Our target was an Fe2OG dioxygenase domain-containing protein from Oceanospirillaceae.

The target sequence, possibly one domain of the protein: MTDSLLTKEQIQPPDYWLKNDFIAEHDAHAFFTQLLTQLPWRQDKIKMFGKEVEIPRLQVFMGDSGVEYTYSNLTLNTHPWHPTVLEIRNRIQALTGSTFNAALLNYYRNGQDSMGWHQDNEPELGDAPIIASVSLGASRPFMLRHLTDKQRKEQLILNNGSLLWMGPKLQAQWQHSLPKRPTSQSARINLTFRQVLTQKT

The starting nanobody, numbered sequentially along its chain: EVQLVESGGGLVQPGGSLRLSCTASGMGSFNYIMGWYRQAPGNQRELAATILSNGNTYYADSVKGRFTISRDKNTVYLQMNSLKPEDTAVYYCHLELQIFGIESFDYWGQGTQVTVSS

The predicted pose of the binder on its target:
């Protein structure tokens, strides 16, 4: 099923749907613990201003066999699917009708970890990407801002067990970030599901 | 480090034209957005035009149809036609460096005066 099951009334401007009760709290805590302890989390480095800088979080990338993904100068190793991540993917696909062949998982150890302003618009995602983001653990603010009119901002609160579905119009015209929260000491795991174009013909 | 070198301002009569340029260096292989902001005395700095990494452009309503932003490699140009007295401002080159997954940084030029006056 490639068609979206989401209605126009569910999708909010600029092009997202936030479902706070996607995973029940008890299950979300169990999934958080499983992923935290069982995944090979790695803090990658990128070269910036003539020196290597650690990204402010840990990551694991998973996908179907043959899927590859590169951030700018960082090519991610593609791990086999973890059973818990597949369970979450199956729930998203059943609920939304969207399909996904990869997931980038981000582990924010505490409020000092972050993700800067960006778009999910890499060529491997195609012209009209849909991104489904599931949050586990600590609640964090998630910021949206218009790409060219930076004063247009929105804030979402991404709670434990929530699903954020982001449509193509959002990725085309808006940036998003997970800002630092220096007083927060609790960890968050985010699973971002995506459909990656295969590199074969 | 990112560095921006601007040129092209000056004094012009109403209806005239000016062309601003801004050459950027130090971005490495990272994506970036460039544009022009302007600030008249007593006002806040406001967007005039932006060009995205994919070449798409955006213009403030007050300059649409009169200004054209373009890019040749690391240099952006702002062609300003049909200038009006209300276009009088200091024009700042702006670059947003996008370091995916870490941070974005804003860089500003020194500013270039544009004066539209008889």
């Amino acid at each position: 099923m490639t068609d979206s099951l989401l209605t126009k009334e569910q999708i909010q401007p600029p092009d997202y749907w936030l479902k706070n009760d996607f995973i029940a709290e008890h299950d979300a805590h169990a999934f958080f613990t499983q992923l935290l302890t069982q995944l090979p989390w790695r803090q990658d480095k990128i070269k910036m201003f003539g020196k290597e800088v650690e990204i402010p979080r840990l990551q694991v990338f998973m996908g179907d066999s043959g899927v590859e993904y590169t951030y700018s100068n960082l090519t991610l190793n593609t791990h086999p699917w973890h059973p818990t991540v597949l369970e979450i993917r199956n729930r998203i696909q059943a609920l939304t009708g969207s399909t996904f062949n990869a997931a980038l998982l981000n582990y924010y150890r505490n409020g000092q970890d972050s993700m800067g302003w960006h778009q999910d618009n890499e060529p491997e995602l195609g012209d009209a990407p849909i991104i489904a983001s599931v949050s586990l653990g600590a609640s964090r603010p998630f910021m949206l801002r218009h790409l060219t009119d930076k004063q247009r901002k929105e804030q979402l609160i991404l709670n434990n067990g929530s699903l954020l579905w982001m449509g193509p119009k959002l990725q085309a015209q808006w940036q998003h970030s997970l800002p630092k929260r220096p007083t927060s000491q609790s960890a968050r795991i985010n699973l971002t599901f995506r459909q990656v174009l295969t590199q074969k013909t | 480090e990112v560095q921006l070198v601007e040129s092209g301002g000056g004094l012009v009569q109403p209806g005239g034209s000016l062309r601003l340029s801004c050459t950027a260096s130090g971005m490495g292989s990272f994506n970036y957005i460039m544009g022009w902001y302007r600030q008249a005395p007593g006002n806040q700095r406001e967007l005039a035009a932006t060009i995205l990494s994919n070449g798409n452009t955006y213009y403030a309503d007050s300059v649409k149809g009169r200004f054209t932003i373009s890019r040749d490699k690391n240099t952006v140009y702002l062609q300003m036609n049909s200038l009006k007295p209300e276009d009088t401002a200091v024009y700042y080159c702006h670059l947003e460096l996008q370091i995916f997954g870490i941070e974005s940084f804003d860089y500003w030029g020194q500013g270039t005066q544009v004066t539209v006056s008889s």

Every structure and effect on binding here came from a prediction model, so these are informed guesses and nothing was measured.

The first step was I99P, in the binder's CDR3, and the prediction placed it level with the running best, our starting design. Proline rested against the target's Met48, just as isoleucine had. Small shifts elsewhere, including a lost contact between the binder's Thr50 and the target's Thr148, made no net difference.

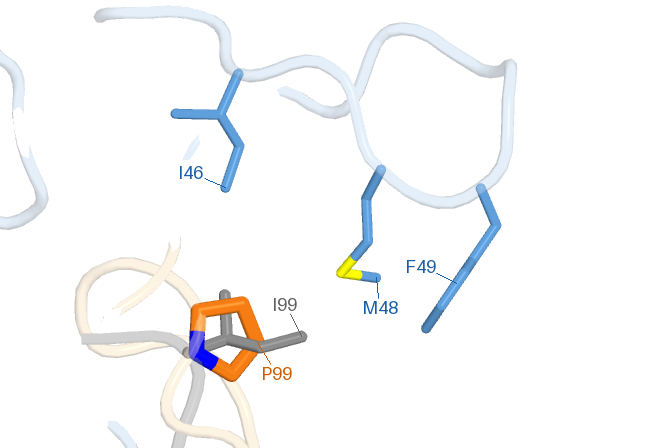
I99P near the target's Ile46, Met48 and Phe49, with the old side chain in gray, the new one in orange and target residues in blue. In every panel, a dashed line is a polar contact in that particular model; the text follows the consensus of the predictions, so the two can differ.

Next door came F100Y, and its predicted effect on binding was neutral. Phenylalanine had leaned on the target's Tyr71. Tyrosine kept that contact, reached the target's Ile46, Ile55, Ser72 and Leu74, and hydrogen-bonded to Gln59 and, through its backbone, to Arg57. Notice that a richer set of contacts did not mean a better design.

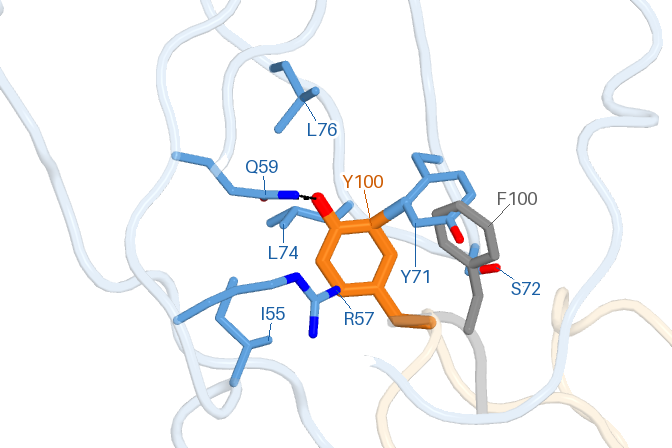
F100Y among the target's Ile55, Arg57, Gln59, Tyr71, Ser72 and Leu74.

With S29G+F100P, the modelled interaction kept the strength of the running best. In CDR1, Ser29 had hydrogen-bonded to the target's Asn73, and glycine did so through its backbone. Pro100 lay against the target's Tyr71 and His118. Apparently neither the serine hydroxyl nor the aromatic ring was essential.

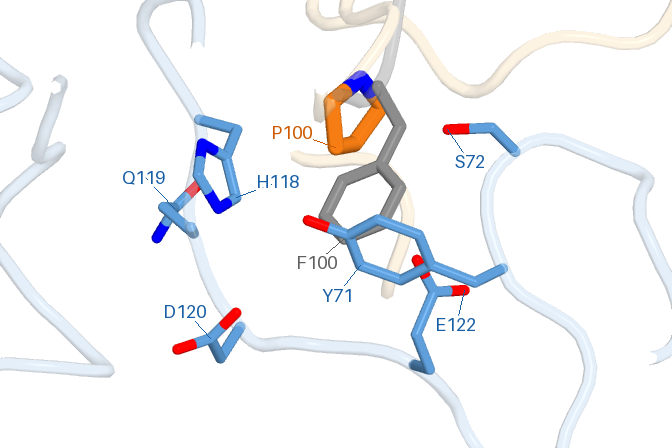
F100P beside the target's Tyr71, Ser72 and His118.

When the binder carried F100V, its predicted affinity held steady. Valine retained the contact with the target's Tyr71, added His118, and made a backbone hydrogen bond to Ser72. This position seemed to accept quite different shapes.

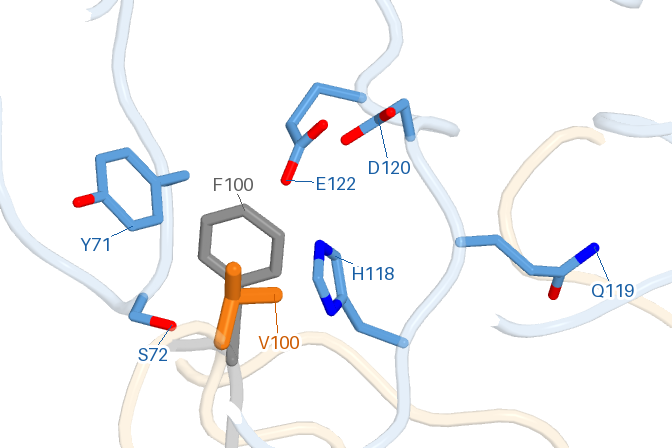
F100V with the target's Tyr71, Ser72 and His118.

For S29E+Y58W+I102L+S104R, predicted affinity was compromised. The model could not place this binder reliably, so we had no new contacts to read. The original residues had engaged the target's Asn73, Thr148, Ile46, Ile55, Gly116 and Arg145. Replacing Ser104, a hydrogen-bond partner of the target's Arg145, with another positive charge could have caused repulsion, but any of the four changes might have been responsible.

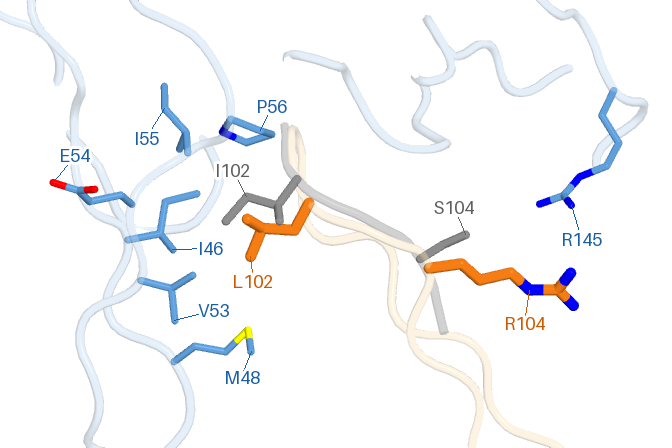
I102L+S104R near the target's Ile46, Met48, Ile55 and Arg145.

Adding I33M+L52F was expected to make binding weaker. The binder's Ile33 in CDR1 and Leu52 in CDR2 had both pressed against the target's Leu147, and the variant had no dependable binding geometry. A longer chain and a bulky ring together may have crowded that patch.

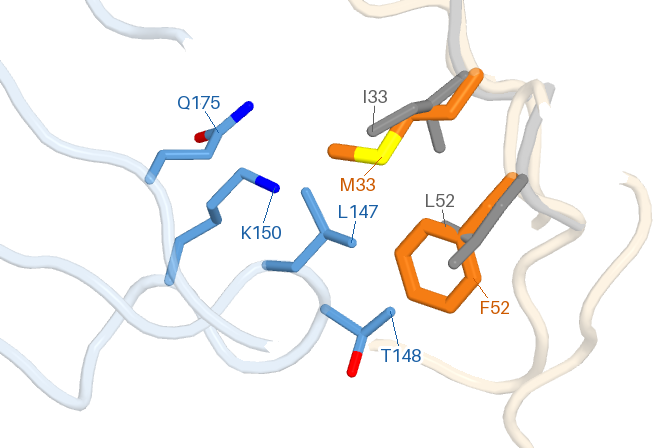
I33M+L52F laid onto the earlier design's pose, near the target's Leu147, Thr148, Lys150 and Gln175.

The model put S53T+Y58L+F100G+F105L on a par with the running best. Position 53 made no lasting contact either way. Leu58 only grazed the target's Leu147 and Thr148, where tyrosine had sat against Thr148, and Leu105 traded contact with the target's Met48 for a brush with Phe49. Gly100 gave up the target's Tyr71 but hydrogen-bonded to Arg57 through its backbone. The salt bridge from the binder's Glu96 to the target's Arg145 disappeared, while Gly101 gained a backbone bond to the target's Gly116. Perhaps the gains offset the losses.

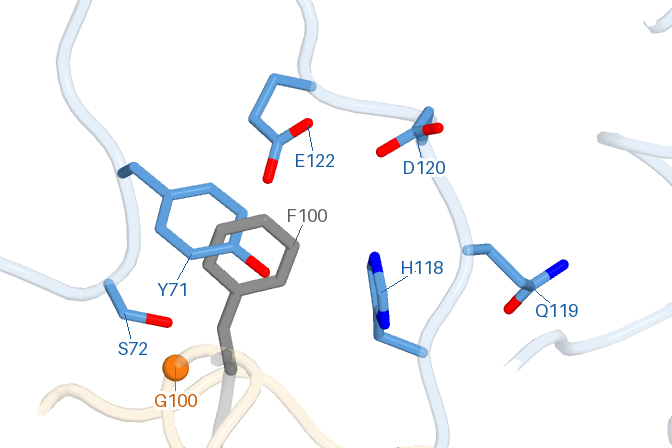
F100G near the target's Tyr71, Ser72 and His118.

Then came Y58A+S104E, with an unfavorable predicted effect on binding. Tyr58 had covered the target's Thr148, and Ser104 had bonded to the target's Arg145. You might expect glutamate to suit an arginine, yet no trustworthy complex emerged. Lost packing at 58, or extra negative charge near the binder's own Glu96, might explain it, but this pair could not tell us which.

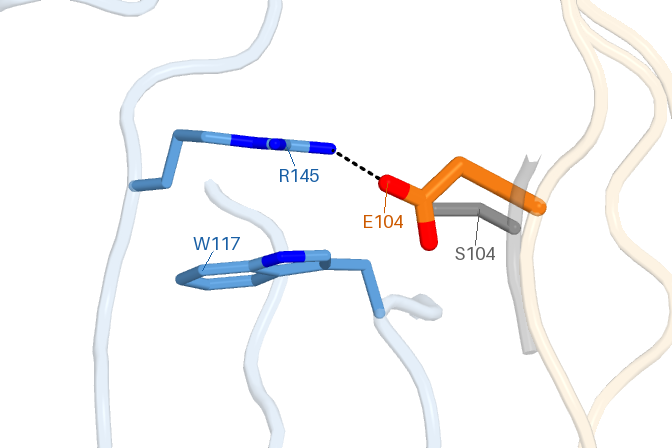
S104E beside the target's Trp117 and Arg145.

The S104A variant was computed to bind about as strongly as the running best. Alanine gave up serine's hydrogen bond and only skimmed the target's Trp117 and Arg145, and the binder's Glu96 again lost its bridge to that arginine. So the hydroxyl looked dispensable, at least with a small, neutral replacement.

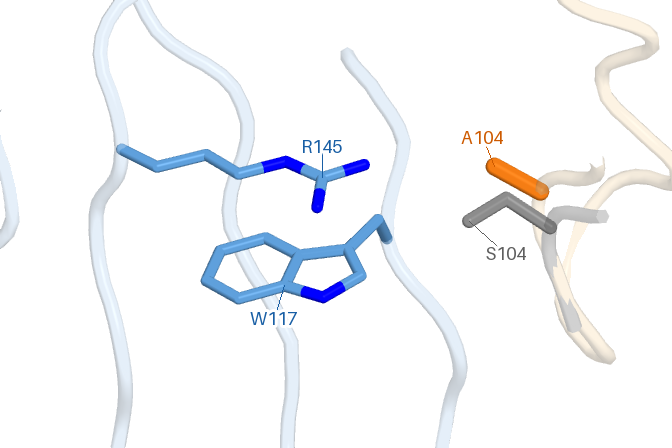
S104A next to the target's Trp117 and Arg145.

With L52V in the binder, predicted affinity rose sharply, and this became the running best. Leucine had packed against the target's Leu147, whereas the shorter valine made only glancing contact with Gln119, Asn121 and Leu147. Around it, the binder's Asn31 gained a hydrogen bond to the target's Asn121, and the binder's Tyr58 reached Leu147, although contacts from Phe30 and Thr50 to the target's Met48 and Thr148 were lost. Trimming one carbon may have let the neighboring loops settle better, which would also fit the earlier result with phenylalanine here.

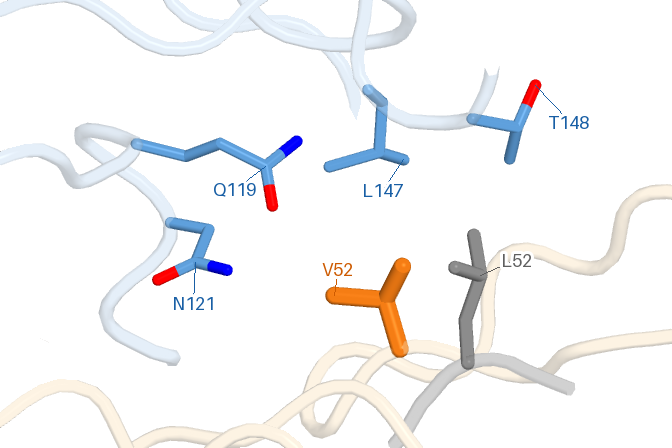
L52V among the target's Gln119, Asn121, Leu147 and Thr148.

On that new background we saw N54Y, and predicted affinity was severely compromised. Asparagine, in CDR2, had rested on the target's Asn121. Tyrosine extended across Asn121, Glu122 and Pro123, while the binder's Ile33 lost the target's Leu147. The ring may have pushed the binder off that hydrophobic patch, though the contacts hardly explained so large a drop.

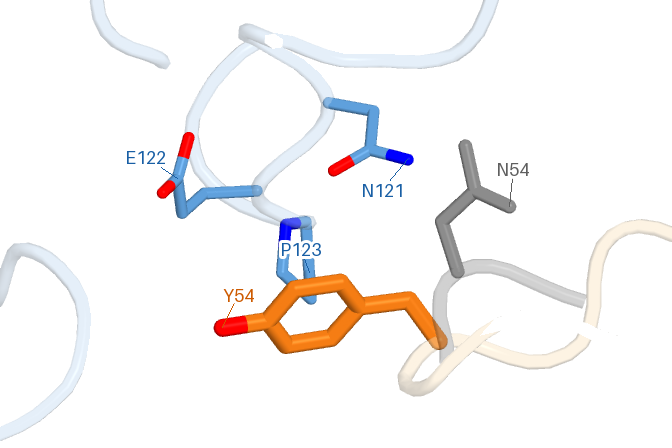
N54Y against the target's Asn121, Glu122 and Pro123.

Adding F100V+F105L was predicted to make binding tighter, and both changes were carried forward. In the running best, Phe100 had contacted the target's Ile46, Tyr71, Leu74 and Arg57, and valine kept only Tyr71. Leu105 stayed on the target's Phe49, as phenylalanine had, and the binder's Val2 joined it there. These contacts offered no clear reason for the gain. Both changes had appeared in neutral variants before L52V, so their context probably mattered.

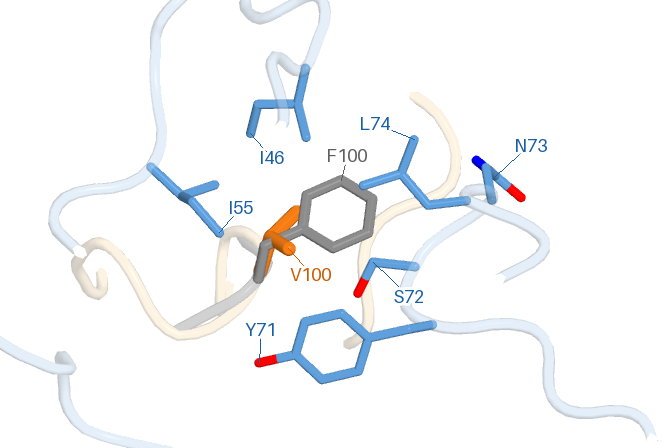
F100V near the target's Ile46, Ile55, Tyr71 and Leu74.

The prediction for N56R+I99S+V100T+G101N placed it above the running best, and all four changes were kept. Position 56 in CDR2 had made no regular contact, but arginine formed a salt bridge with the target's Asp127 and lay against Ala172. Ser99 gave up isoleucine's packing on the target's Met48 and Phe49, and sat loosely by Gly116 and Trp117.

Threonine has valine's shape but carries a hydroxyl. Thr100 kept the target's Tyr71, added Met115 and His118, hydrogen-bonded to Arg57 and Ser72, and paired its backbone with that of Gly116. Where glycine had made only faint contact, Asn101 nestled against the target's Ile46, Ile55 and Pro56 and bonded to Arg57. The binder's Gln98 also engaged the target's His118 and Gln119. This polar network plausibly helped, but the credit belonged to the group.

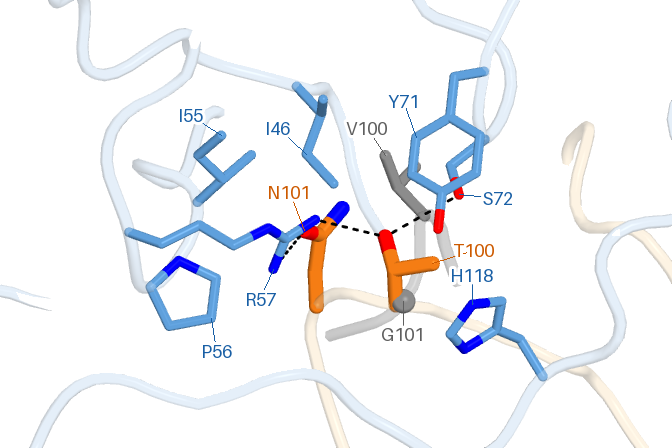
V100T+G101N among the target's Ile46, Ile55, Pro56, Arg57, Tyr71, Ser72 and His118.

The next step, N31Y+E96P+S99A+N101Y, had a strongly unfavorable predicted effect, and the model found no convincing way to seat the binder. Asn31 and Ser99 had been only lightly engaged. Glu96, however, had formed salt bridges with the target's Arg145 and Lys150 and a hydrogen bond to Gln175, which proline's side chain cannot do. Tyrosine might also have overfilled Asn101's place by the target's Pro56 and Arg57. Both were plausible causes, and neither was isolated.

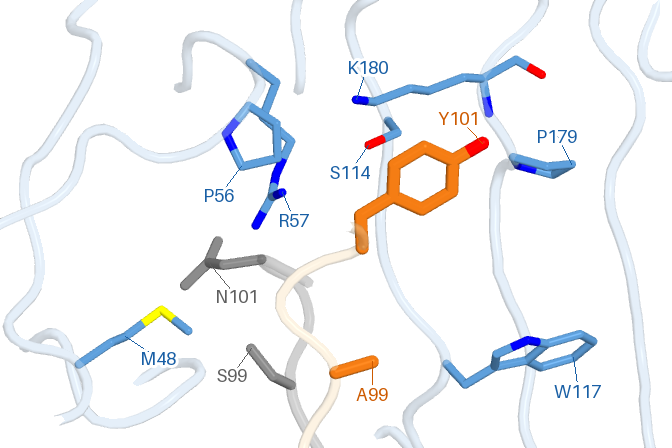
N101Y+S99A laid onto the earlier design's pose, near the target's Met48, Pro56, Arg57 and Trp117.

The modelled interaction of H94Y+I102V matched the running best in strength. Tyr94 just reached the target's Lys150, where histidine had had no stable partner, and valine took over isoleucine's contact with the target's Met48. The binder's Asn101 swapped its hydrogen bond from the target's Arg57 to the backbone of Glu54, and also reached Met48. It looked like an even exchange.

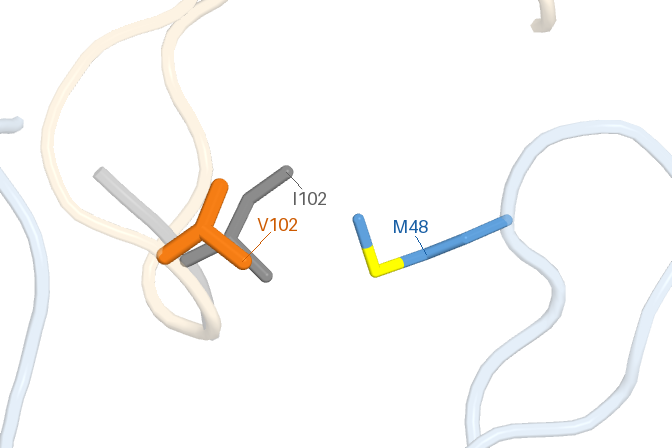
I102V beside the target's Met48.

With S29F, the binder's expected affinity stayed where it was. Serine by now only grazed the target's Asn73. Phenylalanine lay against it, and the binder's Ser99 gained a backbone hydrogen bond to the target's Trp117. A polar asparagine presumably offered the ring little hydrophobic reward.

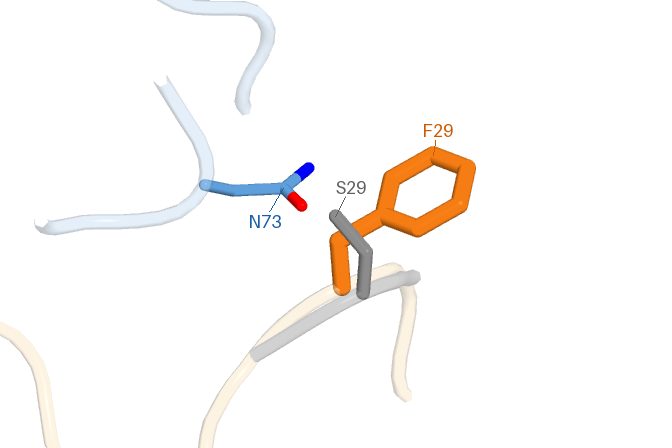
S29F next to the target's Asn73.

For N31Y+T100R, computed affinity declined. Tyr31 sat more fully on the target's Asn121 and Glu122 than asparagine had. Arg100 kept threonine's packing and backbone bonds, hydrogen-bonded to the target's His118, and formed salt bridges with Asp120 and Glu122. But it lost the side-chain bonds to the target's Arg57 and Ser72 and brought its charge close to Arg194. The binder's Leu97 and Gln98 also slipped off the target's Phe49 and His118. Repulsion and displaced packing may have outweighed the bridges, though Tyr31 could have contributed too.

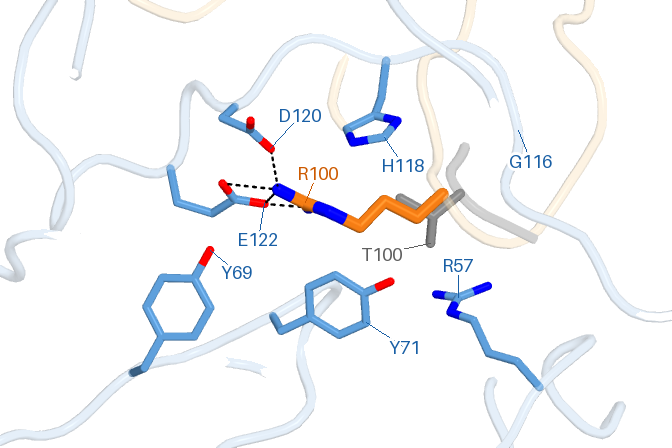
T100R among the target's Arg57, Tyr71, His118, Asp120 and Glu122.

Adding N54V was predicted to leave binding no different. Valine rested on the target's Asn121 as asparagine had. Taken with the tyrosine result, this suggested that size mattered more than polarity at 54.

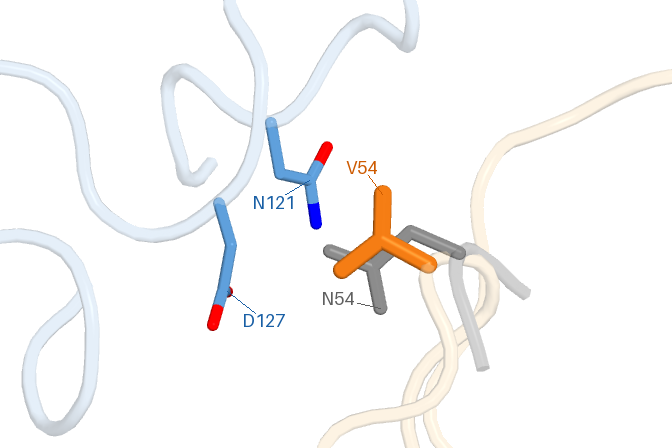
N54V near the target's Asn121 and Asp127.

The best design overall therefore carried L52V+N56R+I99S+F100T+G101N+F105L. It was predicted to bind far better than the start, with a confidently modelled interface.

Here is its sequence: EVQLVESGGGLVQPGGSLRLSCTASGMGSFNYIMGWYRQAPGNQRELAATIVSNGRTYYADSVKGRFTISRDKNTVYLQMNSLKPEDTAVYYCHLELQSTNIESLDYWGQGTQVTVSS

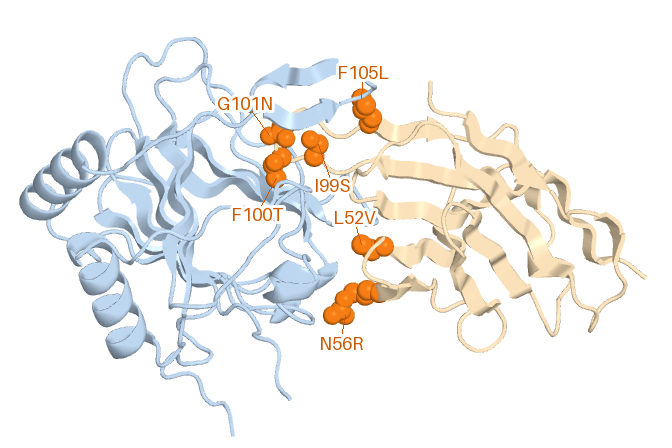
The final complex, with the target in pale blue, the binder in pale orange and the side chains that differ from the start as orange spheres.

So what did this target want? The predictions favored hydrophobic side chains on two patches: the binder's Phe30, Leu97, Ile102 and Leu105 on the target's Met48 and Phe49, and the binder's Ile33, Leu47 and Tyr58 on the target's Leu147 and Thr148. Beside the second patch, compact valine at binder position 52 gave the clearest individual gain.

The favored design also paired opposite charges, with the binder's Glu96 facing the target's Arg145 and Lys150, and the binder's Arg56 facing the target's Asp127. Its CDR3 offered modest, neutral hydrogen-bonding side chains: Gln98 for the target's Gln119 and Gln175, Thr100 and Asn101 for the region around the target's Arg57, and the replaceable Ser104 for the target's Arg145.

Above all, the predictions argued against a bulky ring at binder position 54. More tentatively, since these came in combinations, they disfavored added bulk at 31, 33, 52 or 101, charge at 104, arginine at 100, and removal of the acid at 96. A good fit seemed to matter more than extra contacts.